# Fitting an antibody to a T9SS sorting domain

The surface this antibody covered was a few beta strands and the loops beside them, where aromatic rings and valines sat among charged and polar side chains. It belonged to a T9SS type A sorting domain-containing protein from an Ignavibacteria bacterium, and the sequence used may be just one domain. Every structure and binding effect described here was computed, not measured.

Target: MVAIGSPDRFSLAQNYPNPFNPTTTIVYGIPNNGPVTLKVYDNLGREVRTLVNEPKTAGFYTLTFSAPDLSSGVYFYKLESGNFVTVKRMILMK

Starting Fv: VH: EVKLVESGGGLVKPGGSLKLSCAASGFDFSGFKMSWVRQTPEKRLEWVATISTDGSNIYSLDSVKGRFTFFRDNARNTLYLQMSSLRSEDTAMYFCSRDNVFRGLDYWGQGTLVTVSS VL: DVLMTQTPLSLPVGLGDQASISCRSSQSLDEYREEVYLEWYLQKPGQSPKLLIYKVSNRASGVPDRFSGSGSGTDFTLKISRVEAEDLGVYYCFQGTSTPYTFGGGTKLEIK

Co-folded model of the target and the binder:
Amino acid sequence: MVAIGSPDRFSLAQNYPNPFNPTTTIVYGIPNNGPVTLKVYDNLGREVRTLVNEPKTAGFYTLTFSAPDLSSGVYFYKLESGNFVTVKRMILMK
Amino acid sequence: EVKLVESGGGLVKPGGSLKLSCAASGFDFSGFKMSWVRQTPEKRLEWVATISTDGSNIYSLDSVKGRFTFFRDNARNTLYLQMSSLRSEDTAMYFCSRDNVFRGLDYWGQGTLVTVSS
Amino acid sequence: DVLMTQTPLSLPVGLGDQASISCRSSQSLDEYREEVYLEWYLQKPGQSPKLLIYKVSNRASGVPDRFSGSGSGTDFTLKISRVEAEDLGVYYCFQGTSTPYTFGGGTKLEIK
Repeated sequence: MVAIGSPDRFSLAQNYPNPFNPTTTIVYGIPNNGPVTLKVYDNLGREVRTLVNEPKTAGFYTLTFSAPDLSSGVYFYKLESGNFVTVKRMILMK
Repeated sequence: EVKLVESGGGLVKPGGSLKLSCAASGFDFSGFKMSWVRQTPEKRLEWVATISTDGSNIYSLDSVKGRFTFFRDNARNTLYLQMSSLRSEDTAMYFCSRDNVFRGLDYWGQGTLVTVSS
Repeated sequence: DVLMTQTPLSLPVGLGDQASISCRSSQSLDEYREEVYLEWYLQKPGQSPKLLIYKVSNRASGVPDRFSGSGSGTDFTLKISRVEAEDLGVYYCFQGTSTPYTFGGGTKLEIK
């Protein structure tokens, strides 16, 4: 029997597909209720998108990111909630 | 070339007000959060505030909340700090800095001096 | 608030000597984090601070390889392998992890 519940820690999964064109899926886990941001940056550190900027309850979340208007290249997505901060790299290949 | 130029500093009495500006050029200003850092006469550095790319989120020292207002005009590539109810402990050189999410405070202006004295 | 304590406060060195500066935080900077926003800044006399090291150990653009950063948890170190005259000034560590963000008290590197 597999038990399904809230995550016991923050997590940010590698996007899939990666490389992507122009759509990819990002999965993240929030163990405690609180404010959450998930933002996308280019390789110079310029913020190019906000994907999440709101309070979230504990749980696993899936979002679809589509970037038809961005140039091919390396991008970063950063999950932040309270003291938790993690960054992953993704590749847009049009 | 990234360039940041602060202005608006001066001598002011306690309880007074002053508006600082930071003119930015050489980068996509609207794509970066910005920070104010001050340096006291004792040469201590103190982070004052950070403002998000669109100006919607501001984090600041508790000691300046309610007295300092932070805002930006992305159309004019300018960062602002409106100070009021100034105290002697606010005396400092005020720097604006580009807050790079990966590399920290990667560019700083020359600073503008604020002196609060009776 | 995270207190950042630097030692020593003053560091006299001879040119060509190795220098080592310590920064200790009152709380772990890497608990529950994959990224540690610990930075080092140099302020030369009459100048604004300049970024030297970001994320503990990465040199900023244009920073010579004689500068190196290391550390984890609460203990961080900046080393200069061969001090040159242009390295003189005040060094500050900084944590950009928890608001309010905080600087160390500074270490003045000077010729003995």

Heavy-chain residues carry H:, light-chain residues carry L:, and unprefixed residues belong to the target. Numbering runs sequentially along each chain. Each candidate was built on and compared with the best design so far, called the template.

## Candidate 1

Under H:Asn57 to Tyr, H:Val101 to Gln, L:Arg33 to Ser and L:Glu34 to Trp, predicted affinity moved sharply downward. No reliable binding arrangement emerged. In CDR-H3, H:Val101 had rested against Tyr41, Gly45 and Lys78, a spot that may not suit a longer, polar glutamine. The two CDR-L1 changes also removed side chains at positions that had hydrogen-bonded to the Asn83 backbone and Thr86.

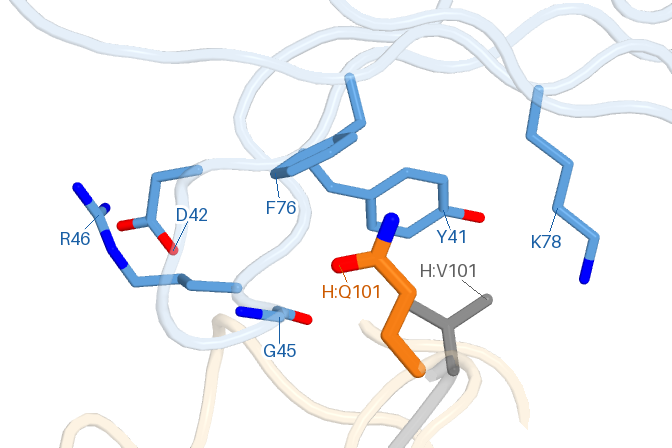
H:Val101 to Gln overlaid on the template's pose near Tyr41, Gly45 and Lys78, with the old side chain gray, the new one orange and target residues blue. The close-ups each come from a single predicted structure, whose polar contacts are dashed; some don't hold up in repeat predictions, and the text doesn't count them.

## Candidate 2

Our calculations indicated that H:Asp28 to Thr with L:Ser98 to Arg strongly disfavored complex formation. The antibody found no dependable placement. H:Asp28, in CDR-H1, had formed a salt bridge with Arg46, which neutral threonine cannot reproduce. L:Ser98 had no lasting target contact, though arginine there may have contributed to the loss.

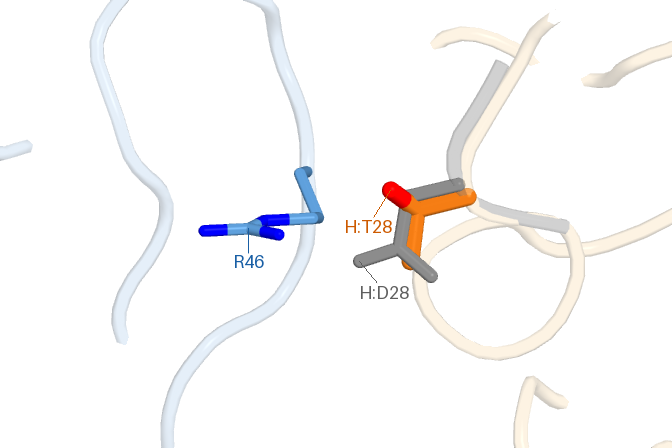
H:Asp28 to Thr beside Arg46.

## Candidate 3

The H:Thr53 to Tyr and L:Tyr37 to Gly changes severely compromised predicted affinity. The binding geometry became uncertain. H:Thr53, in CDR-H2, had nestled against Glu47, where a ring might be too bulky. L:Tyr37 had only grazed Lys78, Val85 and Val87, but a flexible glycine could have loosened CDR-L1.

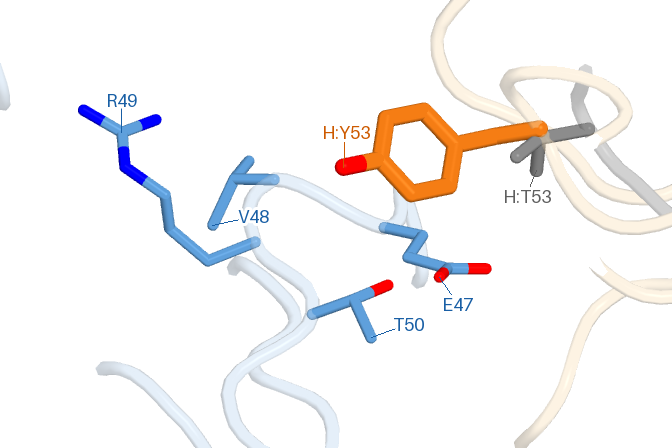
H:Thr53 to Tyr near Glu47, Val48, Arg49 and Thr50.

## Candidate 4

With H:Asp99 to Leu and L:Glu34 to Asp, computed affinity fell steeply. No convincing complex formed. Aspartate kept the charge of L:Glu34 but, being one carbon shorter, may not have reached Thr86. H:Asp99 had no persistent target contact, so any harm from leucine might have come through the shape of CDR-H3.

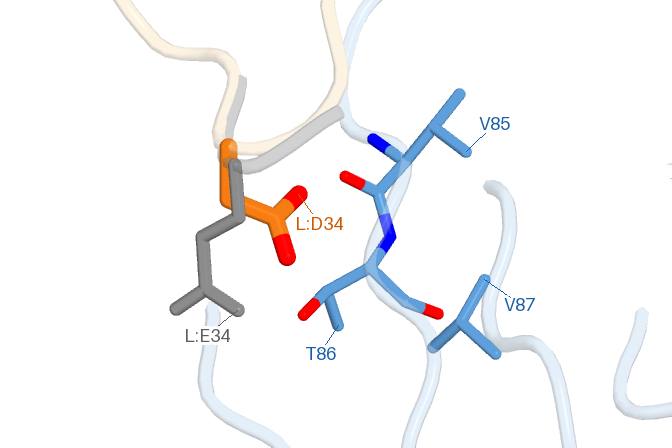
L:Glu34 to Asp overlaid on the template's pose beside Val85, Thr86 and Val87.

## Candidate 5

Calculations on H:Asp28 to Ser, L:Tyr32 to Asp, L:Glu34 to Gly and L:Tyr37 to Gly showed complex formation to be heavily disfavored. The model could not settle on a pose. The acidic partners of Arg46 and Thr86 were both gone, while the two tyrosines had touched the target only lightly. Two new glycines may also have made CDR-L1 floppier.

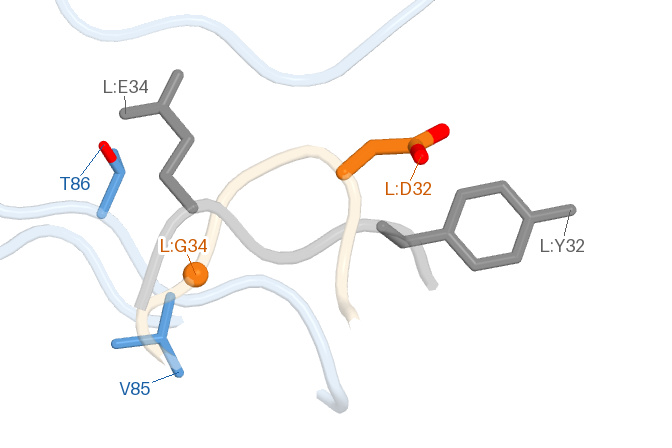
L:Tyr32 to Asp and L:Glu34 to Gly overlaid on the template's pose near Val85 and Thr86.

## Candidate 6

Changing H:Phe102 to Trp and L:Arg33 to Ala badly weakened predicted binding. The complex had no trustworthy geometry. H:Phe102 had lain against Tyr41, Gly45 and Phe76, a largely nonpolar patch that tryptophan may have overfilled. Alanine also lacked the long, hydrogen-bonding side chain that L:Arg33 had offered Asn83.

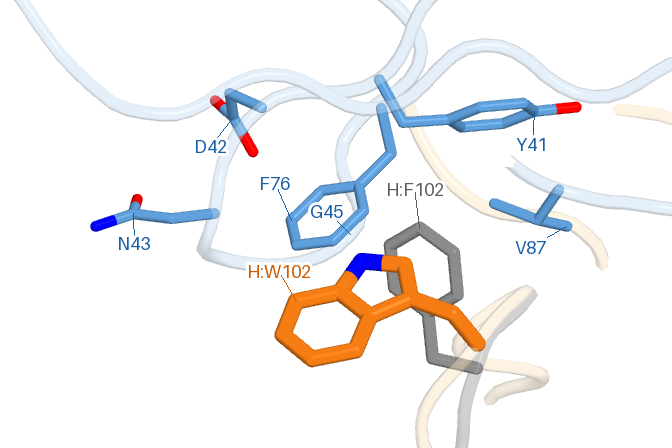
H:Phe102 to Trp among Tyr41, Gly45, Phe76 and Val87.

## Candidate 7

Under H:Asn57 to Thr and L:Leu38 to Phe, predicted affinity moved upward. Neither position held a stable target contact before or after, so direct contacts did not explain the gain. Nearby, L:Glu35 began leaning on Val87, perhaps because the larger phenylalanine adjusted CDR-L1. Both changes entered the template.

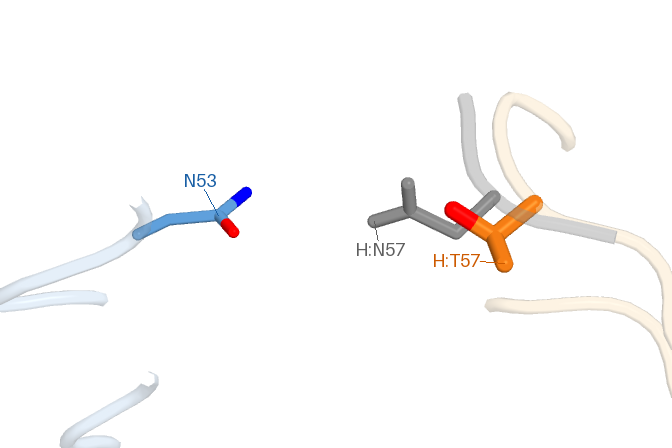
H:Asn57 to Thr, shown with the target's Asn53.

## Candidate 8

Our calculations indicated that H:Asp28 to Asn, H:Asn100 to Phe, L:Tyr32 to Asp and L:Tyr37 to Gly strongly disfavored the complex. No clear pose remained. Asparagine kept roughly the shape of H:Asp28 without the charge that paired with Arg46. Phenylalanine's ring could not replace the hydrogen bond from H:Asn100 to the Leu44 backbone, and glycine removed the ring that now rested on Val85.

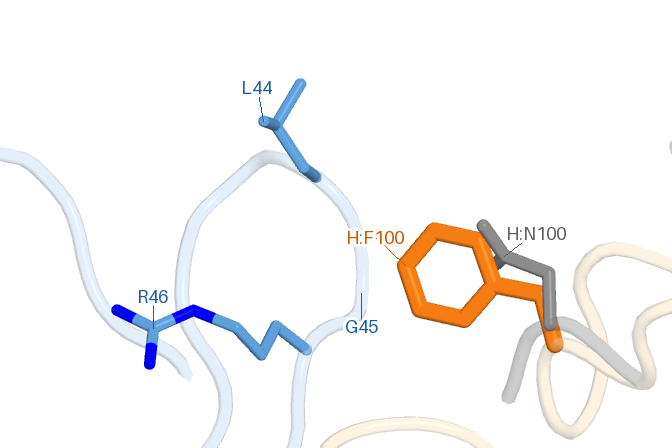
H:Asn100 to Phe overlaid on the template's pose beside Leu44, Gly45 and Arg46.

## Candidate 9

Together, H:Gly31 to Glu, H:Asn100 to Met, L:Glu34 to Leu and L:Tyr37 to Ser greatly compromised modelled affinity. The antibody's placement was unresolved. H:Gly31 had shared a backbone-to-backbone hydrogen bond with Glu47, so glutamate there risked crowding and charge repulsion. Methionine and leucine also replaced the polar groups that had bonded to Leu44 and Thr86.

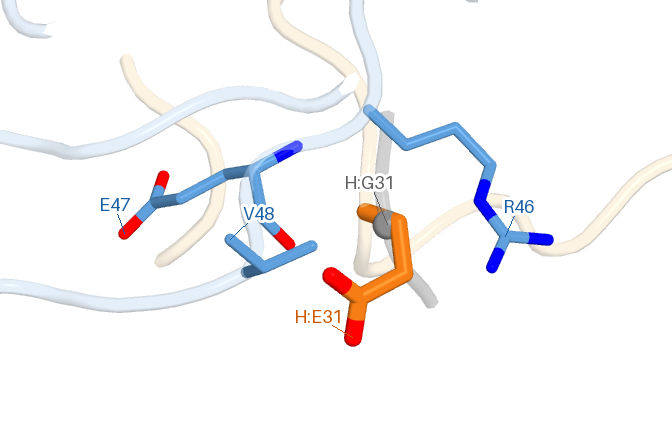
H:Gly31 to Glu near Arg46, Glu47 and Val48.

## Candidate 10

With H:Val101 to Ala and L:Thr97 to Val, predicted affinity rose. Alanine kept the contact with Tyr41 and traded valine's packing against Gly45 and Lys78 for a hydrogen bond from its own backbone to Lys78. H:Phe102 reached Val87 and L:Tyr37 bonded to Lys78, although L:Arg33 stopped packing against Asn83.

A smaller side chain may have let CDR-H3 settle closer. Position L:97 stayed out of steady contact, but an indirect contribution could not be excluded. Both changes were carried forward.

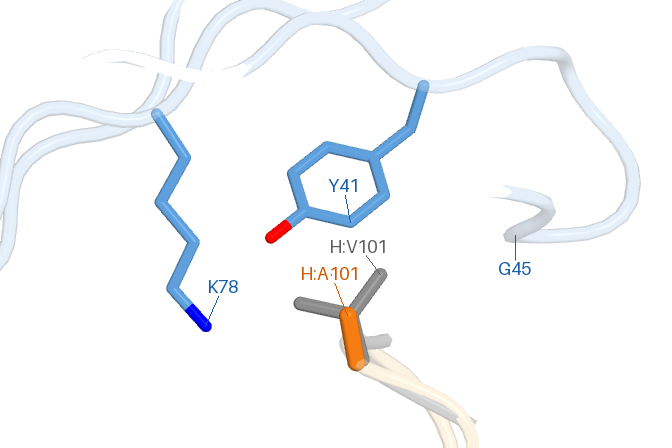
H:Val101 to Ala beside Tyr41, Gly45 and Lys78.

## Candidate 11

Calculations on H:Gly31 to Asp with L:Tyr37 to Lys pointed to a much less favorable complex. No credible pose appeared. Both changes risked pairing like charges: aspartate went where H:Gly31 had met Glu47, and lysine replaced a tyrosine that had bonded to Lys78 and covered Val85.

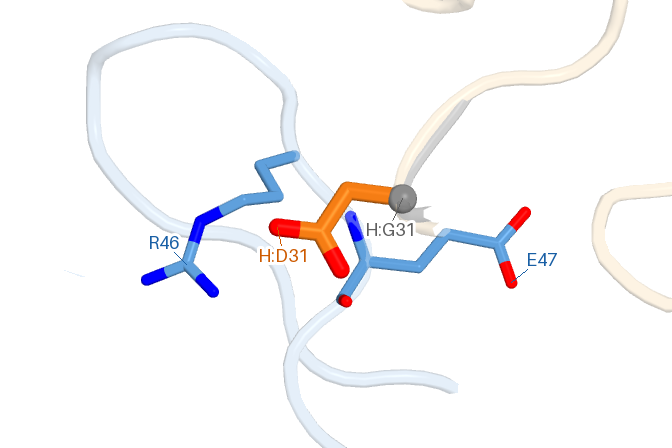
H:Gly31 to Asp overlaid on the template's pose near Arg46 and Glu47.

## Candidate 12

The H:Asp28 to Arg and H:Phe32 to Glu changes cut predicted affinity drastically. The model lost any firm arrangement. Arginine put a positive charge where Arg46 had found a negative partner. Glutamate supplied an acid nearby, but probably made a poor substitute for the flat ring that had lain over Gly45 and Arg46.

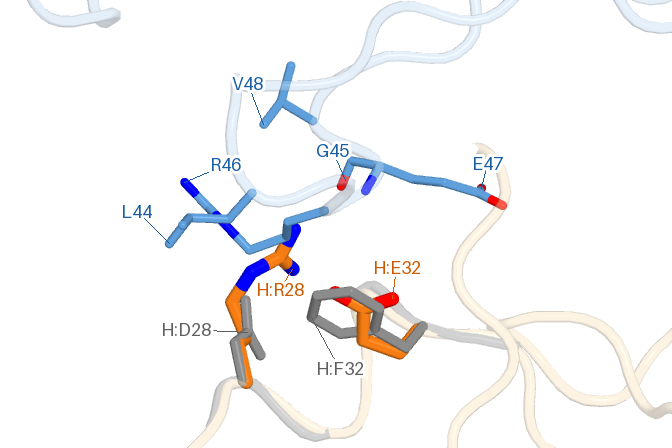
H:Phe32 to Glu and H:Asp28 to Arg overlaid on the template's pose near Gly45, Arg46 and Glu47.

## Candidate 13

Under H:Arg103 to Tyr and L:Arg33 to Met, computed affinity moved far downward. The pose was left in doubt. In the template, these arginines had hydrogen-bonded to the backbones of Asn43 and Asn83, respectively. Arginine suits exposed backbone oxygens, whereas methionine's side chain has no donor and tyrosine's has a different reach.

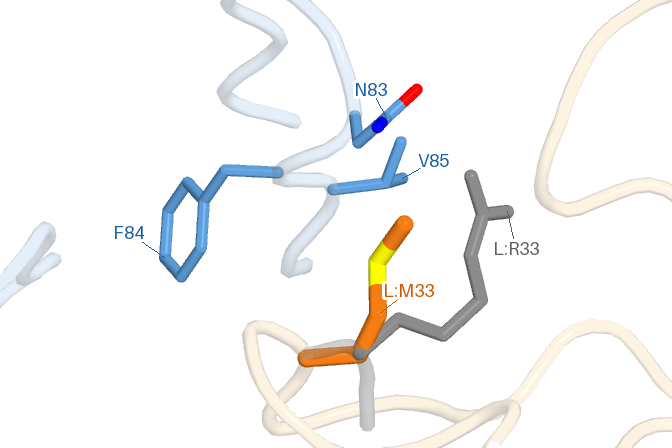
L:Arg33 to Met beside Asn83, Phe84 and Val85.

## Candidate 14

Our calculations indicated that H:Phe32 to Val with H:Arg103 to Thr strongly disfavored binding. The antibody adopted another pose, in which H:Val32 merely brushed the target's Asn32 and H:Thr103 grazed Asn83. The shorter side chains may have been unable to maintain the packing over Gly45 and Arg46 and the bond to Asn43.

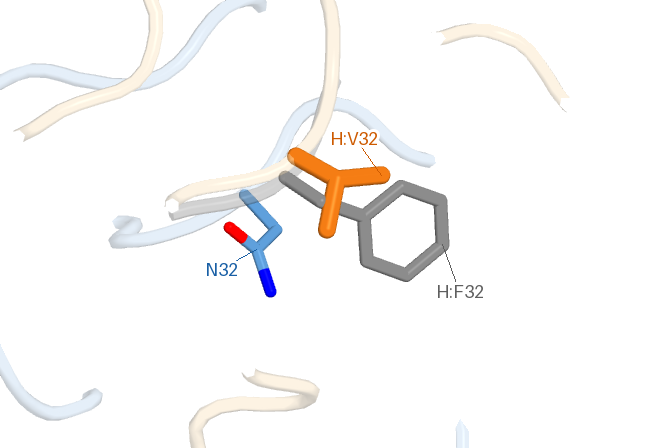
H:Phe32 to Val near the target's Asn32, with the old binder overlaid on the new pose.

## Candidate 15

Changing H:Asn100 to Tyr and L:Glu34 to Tyr severely compromised predicted affinity. No well-defined complex resulted. H:Asn100 again lost the compact amide that had bonded to the Leu44 backbone. L:Glu34 only skimmed Val85 and Thr86 in this template, so any penalty there may have come from added bulk or lost charge.

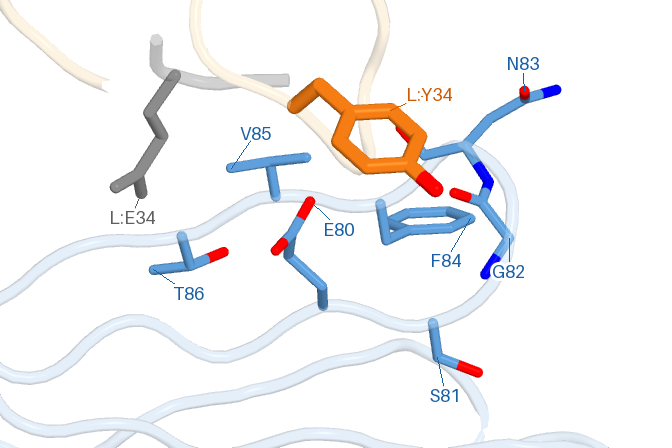
L:Glu34 to Tyr overlaid on the template's pose near Asn83, Phe84, Val85 and Thr86.

## Candidate 16

With H:Thr53 to Ser and H:Arg103 to Lys, predicted affinity dropped sharply. Although both changes were conservative, no reliable pose survived. Serine lacked a methyl group that may have helped H:Thr53 pack against Glu47. Lysine kept the charge of H:Arg103 but not the flat guanidinium group suited to bonding with the Asn43 backbone.

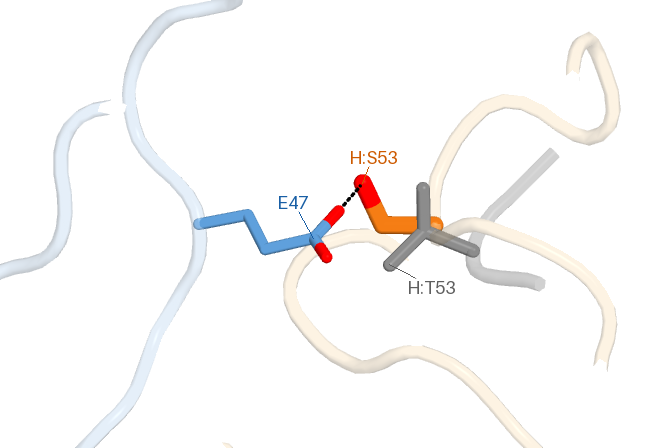
H:Thr53 to Ser beside Glu47.

## Candidate 17

Calculations on H:Phe32 to Thr with H:Arg103 to Tyr showed complex formation to be disfavored. The antibody shifted to a different pose, with H:Thr32 just brushing the target's Asn32. H:Tyr103 packed against Asn83 and hydrogen-bonded to it, but this apparently did not repay the lost contacts with Asn43, Gly45 and Arg46.

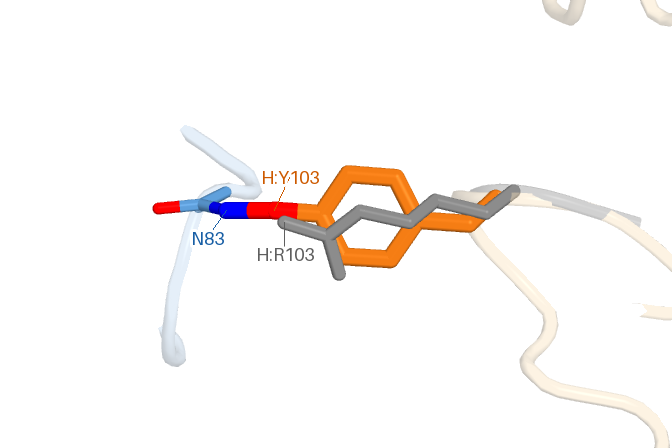
H:Arg103 to Tyr beside Asn83, with the old binder overlaid on the new pose.

## Candidate 18

The combination of H:Ser56 to Arg, H:Phe102 to Leu, L:Tyr32 to Gly and L:Tyr37 to Ala boosted predicted affinity. Leucine still covered Tyr41, Gly45 and Phe76, though not Val87, so this patch did not require an aromatic ring. Position H:56 had no lasting contact either way.

L:Gly32 only grazed Asn83 and Phe84, where tyrosine had packed against Phe84, and L:Ala37 gave up Lys78 and Val85. Meanwhile, L:Arg33 regained its packing against Asn83. Trimming the rings may have let CDR-L1 sit more comfortably, but the contacts did not clearly explain the gain. All four changes were kept.

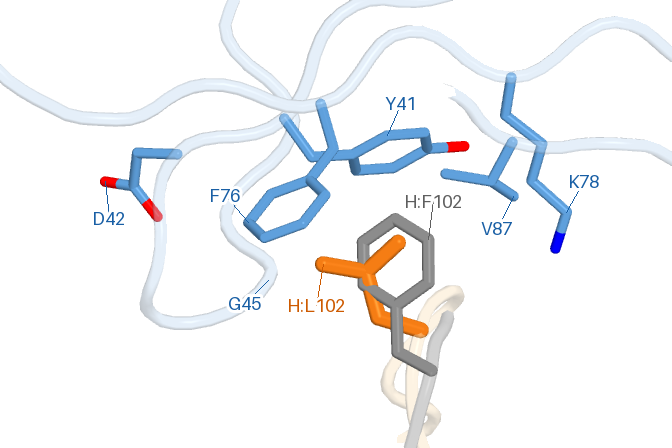
H:Phe102 to Leu among Tyr41, Gly45, Phe76 and Val87.

## What the target wanted

Candidate 18, which inherited the changes from candidates 7 and 10, was the best design. Its predicted binding was far better than the start's, with moderate confidence in the interface.

Final Fv: VH: EVKLVESGGGLVKPGGSLKLSCAASGFDFSGFKMSWVRQTPEKRLEWVATISTDGRTIYSLDSVKGRFTFFRDNARNTLYLQMSSLRSEDTAMYFCSRDNALRGLDYWGQGTLVTVSS VL: DVLMTQTPLSLPVGLGDQASISCRSSQSLDEGREEVAFEWYLQKPGQSPKLLIYKVSNRASGVPDRFSGSGSGTDFTLKISRVEAEDLGVYYCFQGVSTPYTFGGGTKLEIK

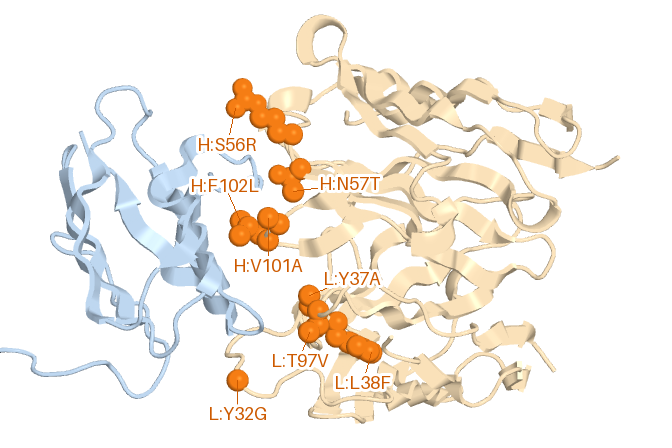
The final complex, with the target pale blue, the binder pale orange and side chains that differ from the start as orange spheres.

Because changes always came in groups, each positional preference is an inference. Along the loop from Asn43 to Glu47, the predictions favored keeping the original partners: acidic H:Asp28 and aromatic H:Phe32 at Arg46, tiny H:Gly31 and compact H:Thr53 at Glu47, and H:Asn100 and H:Arg103 as hydrogen-bond partners for the backbone.

Over Tyr41 and Phe76, they favored modest nonpolar side chains, with alanine at H:101 and leucine at H:102. On the light chain, they favored L:Arg33 at Asn83, L:Glu34 at Thr86 and L:Glu35 against Val87, while the tyrosines at L:32 and L:37 were dispensable in the final combination.

The predictions argued against losing the acid opposite Arg46, adding one beside Glu47, enlarging H:101 or H:102, and replacing the residues that bonded to the target's backbone, even with close chemical relatives.